A valine on an N-terminal helix sits at the center of this site on a Tox-MPTase3 domain-containing protein from Alphaproteobacteria. The binder is an antibody Fv, numbered sequentially along each chain.

Target: MRMSFVDQALFRKFRTYVKDDMPEVAKVGKIRRAFQRYGQLDRASLERALRWGEQPTIDVTPLSGSYGEFVPTPGNNVIKIDTDLVRKFEAGTDLVKTRSGAKVHLAGVTILHEMIHWADNIDGTDYPGEEGEKFERMVYGKVLHL

Starting design: VH: QVQLQESGPGLVAPSQSLSITCTVSGFSLTSYVVNWVRQPPGKGLEWLGMIDTDGDTYYNSALKSRLSISKDNSKSQVFLKMNSLHTDDTARYYCARFTELFLRYWGQGTTVTVSS VL: DIVLTQSPASLSASVGETVTITCRASGNILRRLAWYQQKQGKSPQLLVYYANRLADGVPSRFSGSGSGTQYSLKINSLQPDDFGSYYCQHNFFPLTFGGGTKLEIK

The two are predicted to dock like this:
Amino acid sequence: MRMSFVDQALFRKFRTYVKDDMPEVAKVGKIRRAFQRYGQLDRASLERALRWGEQPTIDVTPLSGSYGEFVPTPGNNVIKIDTDLVRKFEAGTDLVKTRSGAKVHLAGVTILHEMIHWADNIDGTDYPGEEGEKFERMVYGKVLHL
Amino acid sequence: QVQLQESGPGLVAPSQSLSITCTVSGFSLTSYVVNWVRQPPGKGLEWLGMIDTDGDTYYNSALKSRLSISKDNSKSQVFLKMNSLHTDDTARYYCARFTELFLRYWGQGTTVTVSS
Amino acid sequence: DIVLTQSPASLSASVGETVTITCRASGNILRRLAWYQQKQGKSPQLLVYYANRLADGVPSRFSGSGSGTQYSLKINSLQPDDFGSYYCQHNFFPLTFGGGTKLEIK
Repeated sequence: MRMSFVDQALFRKFRTYVKDDMPEVAKVGKIRRAFQRYGQLDRASLERALRWGEQPTIDVTPLSGSYGEFVPTPGNNVIKIDTDLVRKFEAGTDLVKTRSGAKVHLAGVTILHEMIHWADNIDGTDYPGEEGEKFERMVYGKVLHL
Repeated sequence: QVQLQESGPGLVAPSQSLSITCTVSGFSLTSYVVNWVRQPPGKGLEWLGMIDTDGDTYYNSALKSRLSISKDNSKSQVFLKMNSLHTDDTARYYCARFTELFLRYWGQGTTVTVSS
Repeated sequence: DIVLTQSPASLSASVGETVTITCRASGNILRRLAWYQQKQGKSPQLLVYYANRLADGVPSRFSGSGSGTQYSLKINSLQPDDFGSYYCQHNFFPLTFGGGTKLEIK
């Protein structure tokens, strides 16, 4: 994963989270299986995508009515995340509970949700929307919201 | 009343080092990112680099080997250092602050001439 | 690195005319584009950000447009105070300015 210099400088807690914490997600067996199942992405490709400096790009931008967005066009490697959600992450106010009661960062959940669509789009055609929700139900027990 | 003001040496010899100080007021360096931009006489703007609130630095890739940006939060000062100067480094040097991802506040700039 | 190509490099126009300046990116910059005005001997001033949003205090005769790799700044009803240089700038990968457009009043 990579971010523009401007986003890195303005959202530094989020930059550190994407750089240092997101790669650790690949150590979670349930997350690897969910990416294999819903994103058609093997372990090695998931680990590479989560490595700092690799595609996809995380673009912090204002969104209307969503936490994140991936547009499934050929060759698109940009995942958008809502600026207000990233500001909540910076303030520590994006924490939500899974079905089991564990607290997770909704910003991180949103990145992984959109990564499912990015991964499925690598070979051309994608189903927008549903596979990200299936990922959340498998990993977190429900679709997560603030 | 956000203000930025650059101060520099004016005239510097080739192969030596340039040091410029940006003094800021009306905001904290712990809350805002400061950028450096230069403009050669009669030419366009060139981004040099920036320093974030933690002191992490980001540089123009073509100039990175010669640039160093640092700051002192308690003095409200940002520093630009450039080594191994060439006559092509003659320019007006600006510091500027982000607002909403873009450079809203600029200093007046300071002219540096690199000449024998 | 994404390069911005700005055109024209210079432009002469009369007061009251409408002018358009263009900025082309070598890759998609996702509307992360600003326009700056620099009057002779002054610091740059932000005019437009996010391709089409006017900065506070900028007259509505300035407008920005574009997406992807192609962007424009339009100045309607040119005033004497509008002469100077105009720069586009993206902040996607990394921060880069266009080469500038010098606007001279005829």

Every structure here, and every verdict on binding, is computed rather than measured. Binder residues are marked heavy-chain or light-chain, and all others are the target's. Each variant is built on and compared with the incumbent, the best design so far.

## Variant 1

Does heavy-chain D56Y hurt or help binding?

Prediction: It hurts greatly. The aspartate forms a salt bridge with target R15, which a neutral tyrosine cannot do. No reliable pose emerges, so blaming the lost charge is an inference.

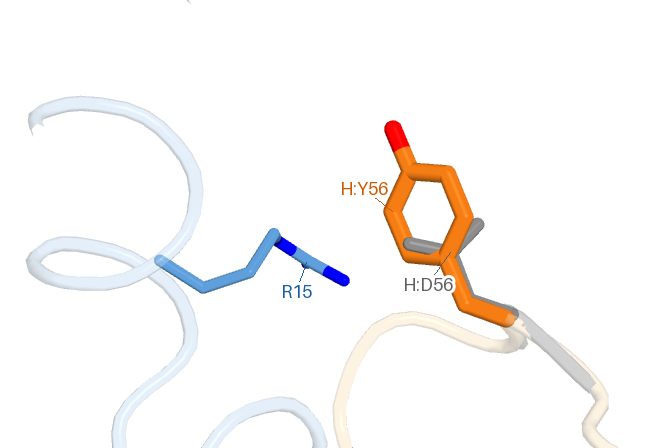
Heavy-chain D56Y is overlaid on the incumbent's pose near target R15, with the old side chain gray, the new orange and the target blue. Dashes in these pictures mark polar contacts in a single prediction; the discussion ignores those that don't recur across predictions.

## Variant 2

Is binding gained or reduced with light-chain L95D?

Prediction: Sharply reduced. Leucine rests against target V6. The variant cannot be placed confidently, but burying a charge beside valine is probably costly.

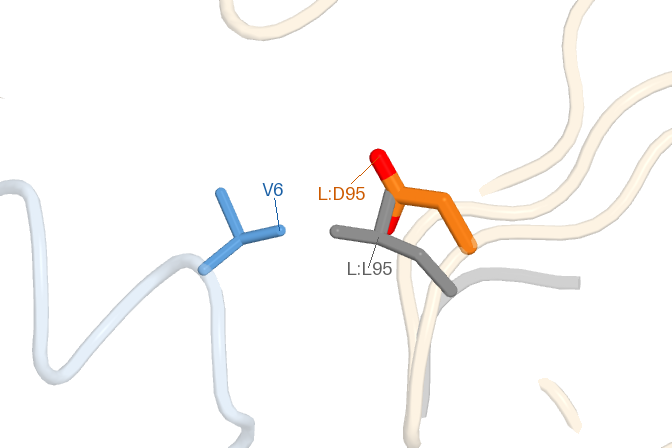
Light-chain L95D is shown with target V6.

## Variant 3

Does light-chain R32F hurt binding?

Prediction: Yes, severely. Arginine forms salt bridges with target D7 and D59 and a hydrogen bond to the V60 backbone. The new pose is uncertain, but phenylalanine can supply none of these.

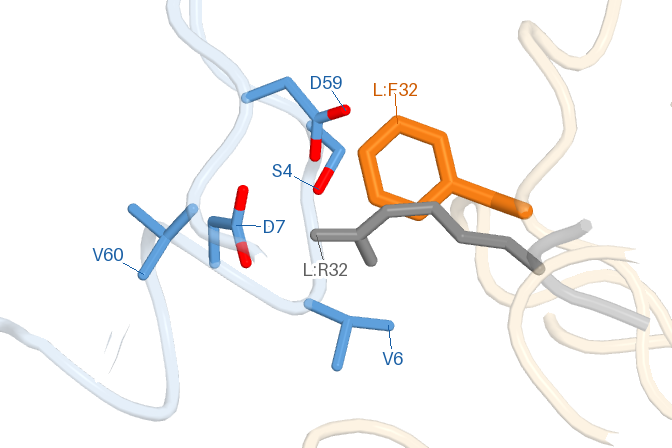
Light-chain R32F is shown with target D7, D59 and V60.

## Variant 4

Does heavy-chain T53D strengthen or weaken the complex?

Prediction: It weakens it. Threonine hydrogen-bonds to target R12. An acid might seem a natural partner for arginine, and without a dependable pose the loss goes unexplained.

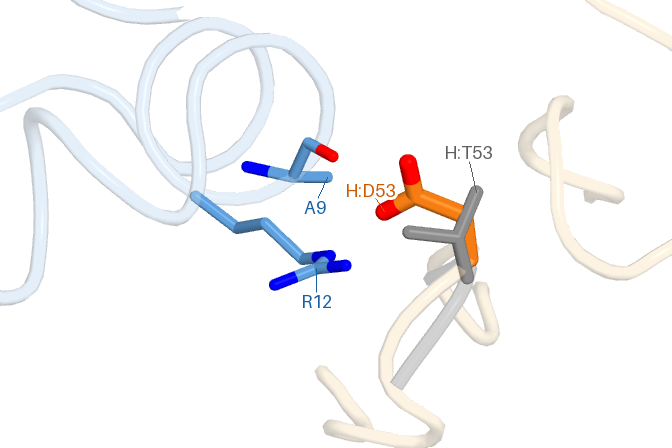
Heavy-chain T53D is overlaid near target A9 and R12.

## Variant 5

Does light-chain L95Y help or hurt?

Prediction: It hurts badly, leaving no trustworthy pose. Since aspartate also fails here, the space beside target V6 seems to suit a medium-sized, nonpolar side chain like leucine.

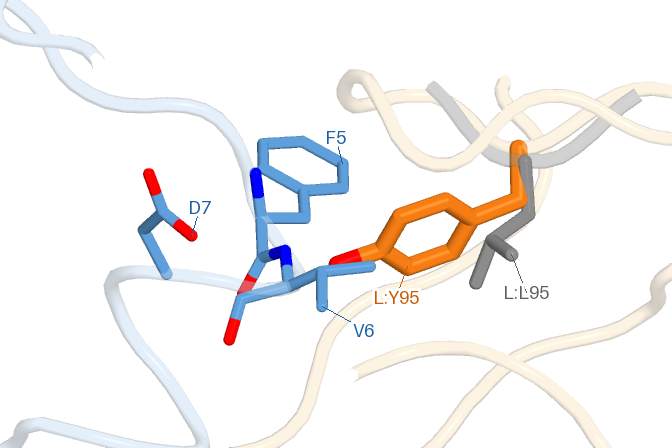
Light-chain L95Y is overlaid near target F5, V6 and D7.

## Variant 6

Is binding gained or reduced with light-chain N91L?

Prediction: Greatly reduced. Asparagine also lies against target V6. Leucine is greasier, but its shape may fit poorly; the pose is too uncertain to tell.

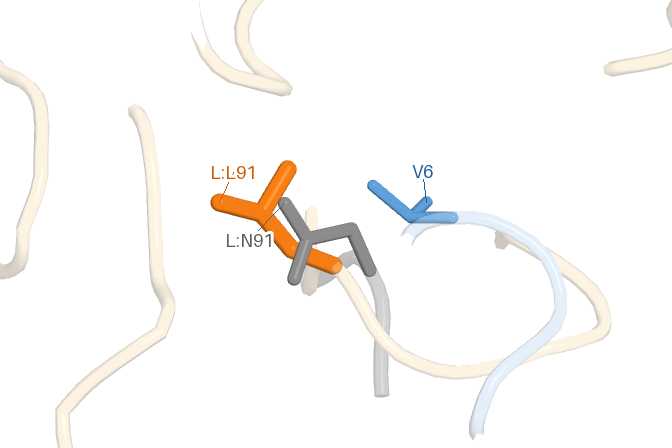
Light-chain N91L is overlaid near target V6.

## Variant 7

Does heavy-chain D56Q with light-chain R32W and N91W hurt binding?

Prediction: Yes, severely. The charges that pair with target R15, D7 and D59 disappear, and a bulky ring replaces the asparagine beside V6. No clear pose results, and the blame cannot be divided.

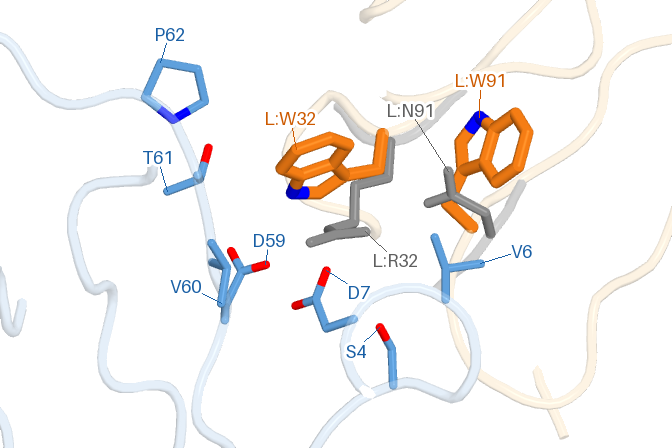
Light-chain R32W and N91W are overlaid near target V6, D7 and D59.

## Variant 8

Does heavy-chain F98I strengthen or weaken the complex?

Prediction: It strengthens it, replacing the starting design as incumbent. Phenylalanine presses against target V6 and L10, whereas isoleucine only grazes V6. Reduced contact does not explain the gain, though a smaller hydrophobe may ease crowding.

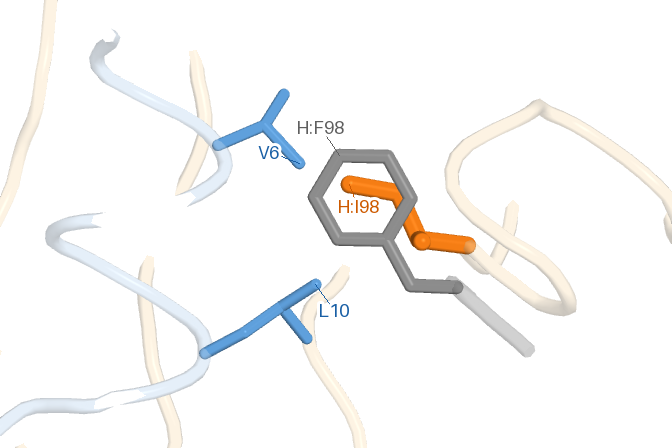
Heavy-chain F98I is shown with target V6 and L10.

## Variant 9

Does light-chain N91W alone hurt or help?

Prediction: It hurts greatly. The variant has no reliable pose, but tryptophan probably overfills the space asparagine occupies beside target V6.

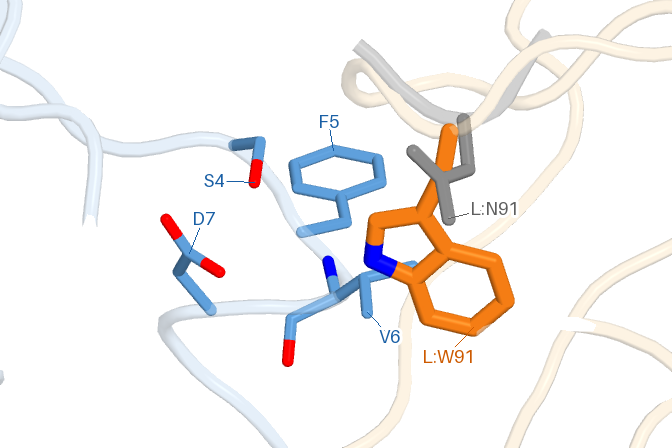
Light-chain N91W is overlaid near target S4, F5, V6 and D7.

## Variant 10

Is binding gained or reduced with light-chain F92S?

Prediction: Reduced. The ring covers target T57 on a strand, while serine merely brushes S4 and F5. It is probably too short to maintain that packing.

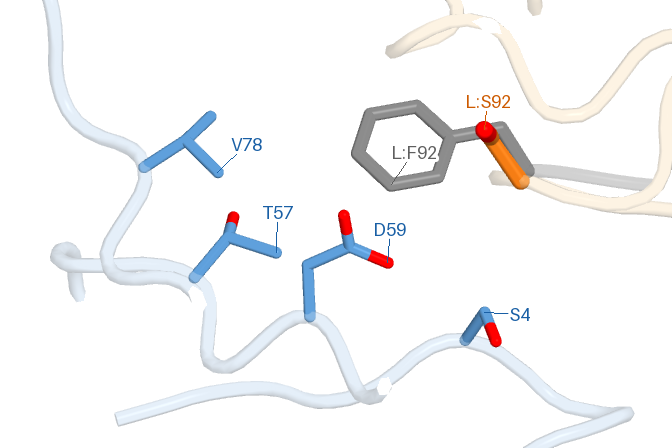
Light-chain F92S is shown with target S4, T57 and V78.

## Variant 11

Does light-chain L30Y hurt binding?

Prediction: No, it helps, and it is carried forward. Leucine contacts target D59 and V78. Tyrosine gives up D59, keeps V78 and hydrogen-bonds to N76, so its longer reach and polar tip plausibly account for the gain.

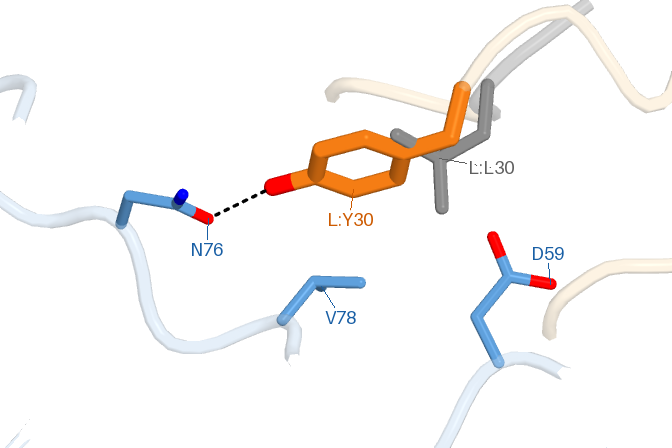
Light-chain L30Y is shown with target D59, N76 and V78.

## Variant 12

Do heavy-chain L101A and light-chain P94S strengthen or weaken the complex?

Prediction: They strengthen it, and both are kept. Alanine only skims target V6 and L10, where leucine packed, while serine retains proline's contact with F5.

Light-chain F93 gains backbone hydrogen bonds to target S4 and F5, and light-chain R53 meets target P62. Light-chain Y30 and R32 lose hydrogen bonds to target N76 and S4, respectively. The interface may be settling differently, but neither substitution can be credited alone.

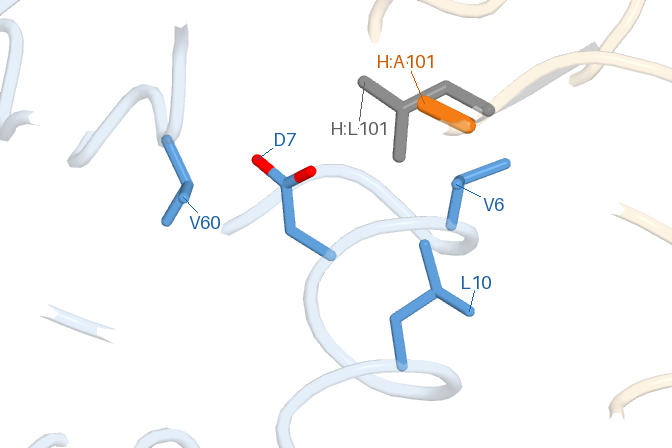
Heavy-chain L101A is shown with target V6 and L10.

## Variant 13

Do heavy-chain D52I and D56S with light-chain N91A hurt or help?

Prediction: They hurt greatly. Between them, the aspartates form salt bridges with target R12 and R15. Isoleucine preserves packing against A9 and R12, but serine hardly reaches R12, and alanine loosens the contact with V6. Lost charge pairing is a likely cause, though not isolated.

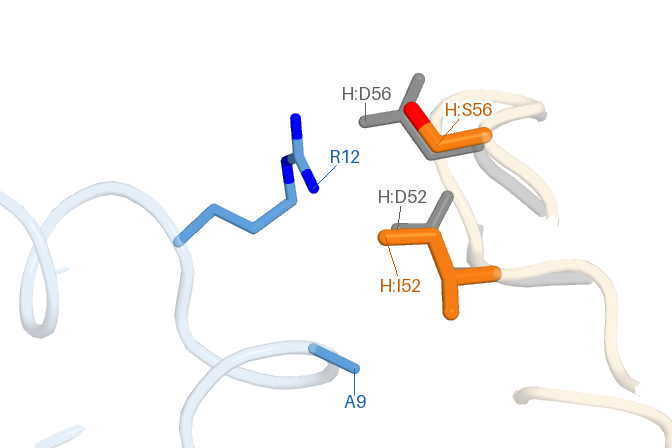
Heavy-chain D52I and D56S are shown near target A9 and R12, with the incumbent laid onto the new pose.

## Variant 14

Is binding gained or reduced with heavy-chain D54E and Y58W plus light-chain R31E?

Prediction: Gained, making this the incumbent. Light-chain E31 forms a salt bridge with target K80, where the like-charged arginine had no steady contact. Heavy-chain W58 still covers target F5, Q8 and A9, and trades a hydrogen bond to R15 for packing. Heavy-chain E54 stays against target R12 but loses the salt bridge. The new charge pair and broader ring may both contribute.

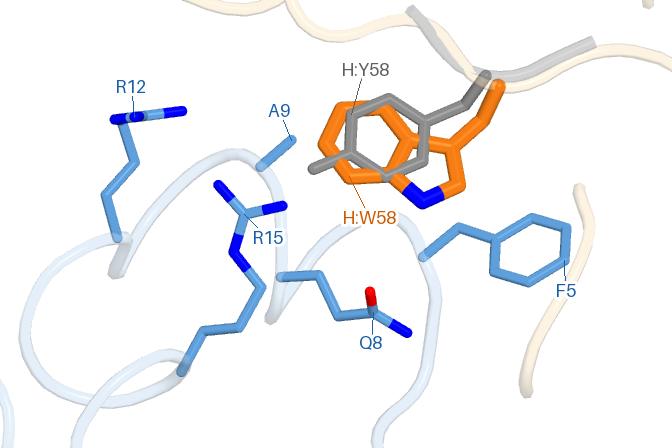
Heavy-chain Y58W is shown with target F5, Q8, A9 and R15.

## Variant 15

Do light-chain Y50F and N91M hurt binding?

Prediction: Yes. Contacts at the substituted positions do not explain it, since phenylalanine still meets target T61 and P62, and methionine V6. Elsewhere, light-chain F92 gains contacts, but heavy-chain D52 and W58 lose target R15, and light-chain F93 loses its hydrogen bond to target S4, suggesting an unfavorable shift.

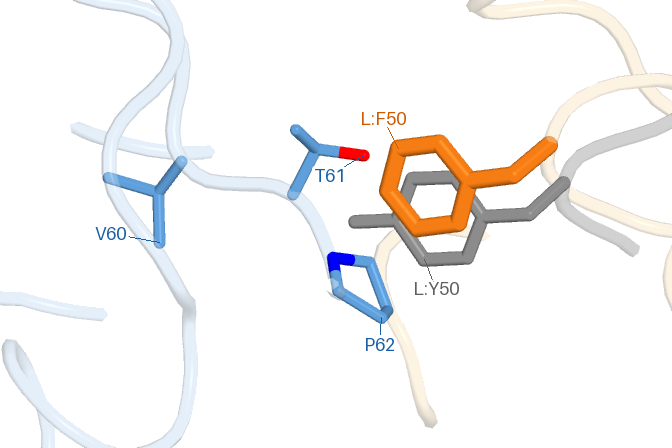
Light-chain Y50F is shown with target V60, T61 and P62.

## Variant 16

Do heavy-chain W58Y and A101L with light-chain F92L strengthen or weaken the complex?

Prediction: They weaken it greatly. The two reversions restore a hydrogen bond to target R15 and packing against V6 and L10. However, light-chain L92 loses the ring's contacts with target T57 and V78, only grazing S4. Heavy-chain D52 also loses its salt bridge to target R15, and light-chain F93 its hydrogen bond to target S4. Any of the substitutions could contribute.

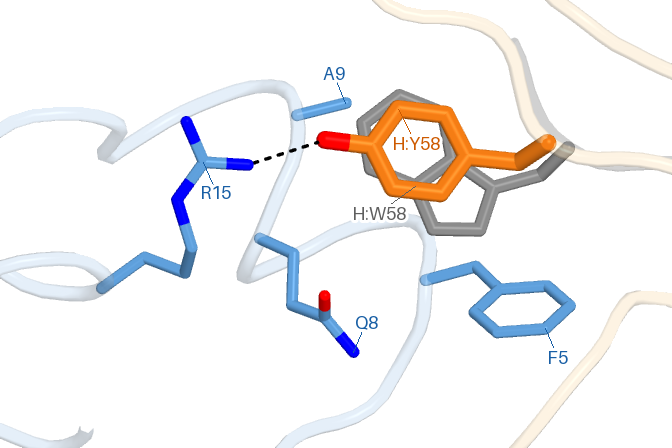
Heavy-chain W58Y is shown with target F5, Q8, A9 and R15.

## Variant 17

Do heavy-chain E100D and light-chain F93G hurt or help?

Prediction: Neither; binding is about the same, and the incumbent stays. The shorter acid reduces a salt bridge with target R87 to a faint contact. Glycine sheds packing against target R2, M3, S4 and T57 but keeps the backbone hydrogen bonds to S4 and F5, which may matter more. Light-chain Y30 adds a contact with target K80, perhaps compensating.

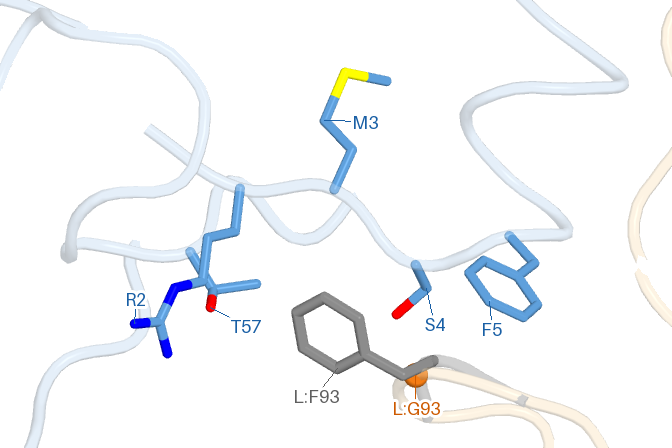
Light-chain F93G is shown with target R2, M3, S4, F5 and T57.

## What the target wants

The best design is variant 14, predicted to bind far better than the start. It carries heavy-chain D54E, Y58W, F98I and L101A, and light-chain L30Y, R31E and P94S.

Final design: VH: QVQLQESGPGLVAPSQSLSITCTVSGFSLTSYVVNWVRQPPGKGLEWLGMIDTEGDTWYNSALKSRLSISKDNSKSQVFLKMNSLHTDDTARYYCARITEAFLRYWGQGTTVTVSS VL: DIVLTQSPASLSASVGETVTITCRASGNIYERLAWYQQKQGKSPQLLVYYANRLADGVPSRFSGSGSGTQYSLKINSLQPDDFGSYYCQHNFFSLTFGGGTKLEIK

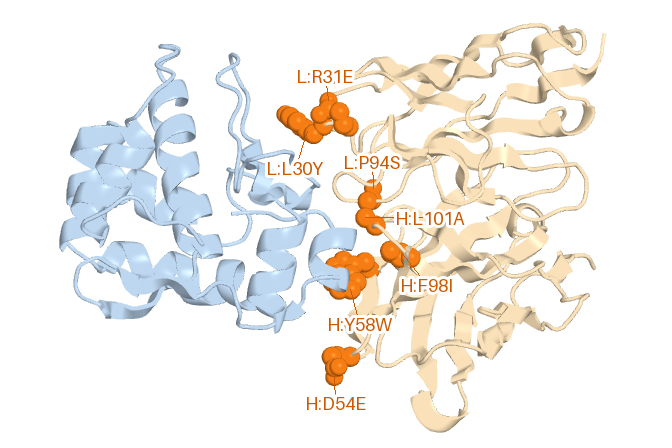
The final complex shows the target in pale blue and the binder in pale orange, with substituted side chains as orange spheres.

The predictions favor a close, uncrowded fit around target V6: leucine at light-chain 95, asparagine at light-chain 91 and isoleucine over phenylalanine at heavy-chain 98. Around this center, they favor complementary charges: arginine at light-chain 32 for target D7 and D59, and aspartates at heavy-chain 52 and 56 for target R12 and R15. Aromatics suit the neighboring strands and loop, with light-chain F92 on target T57 and V78, and light-chain Y30 reaching target N76 again in the final model.

Heavy-chain E54, W58 and A101 and light-chain E31 and S94 are supported only in combination. At light-chain 93, the backbone appears more important than the ring.

The predictions argue against putting charge or extra bulk beside target V6, neutralizing light-chain R32 or heavy-chain D56, and shrinking light-chain F92. As heavy-chain T53D shows, a nearby arginine does not make every added acid favorable.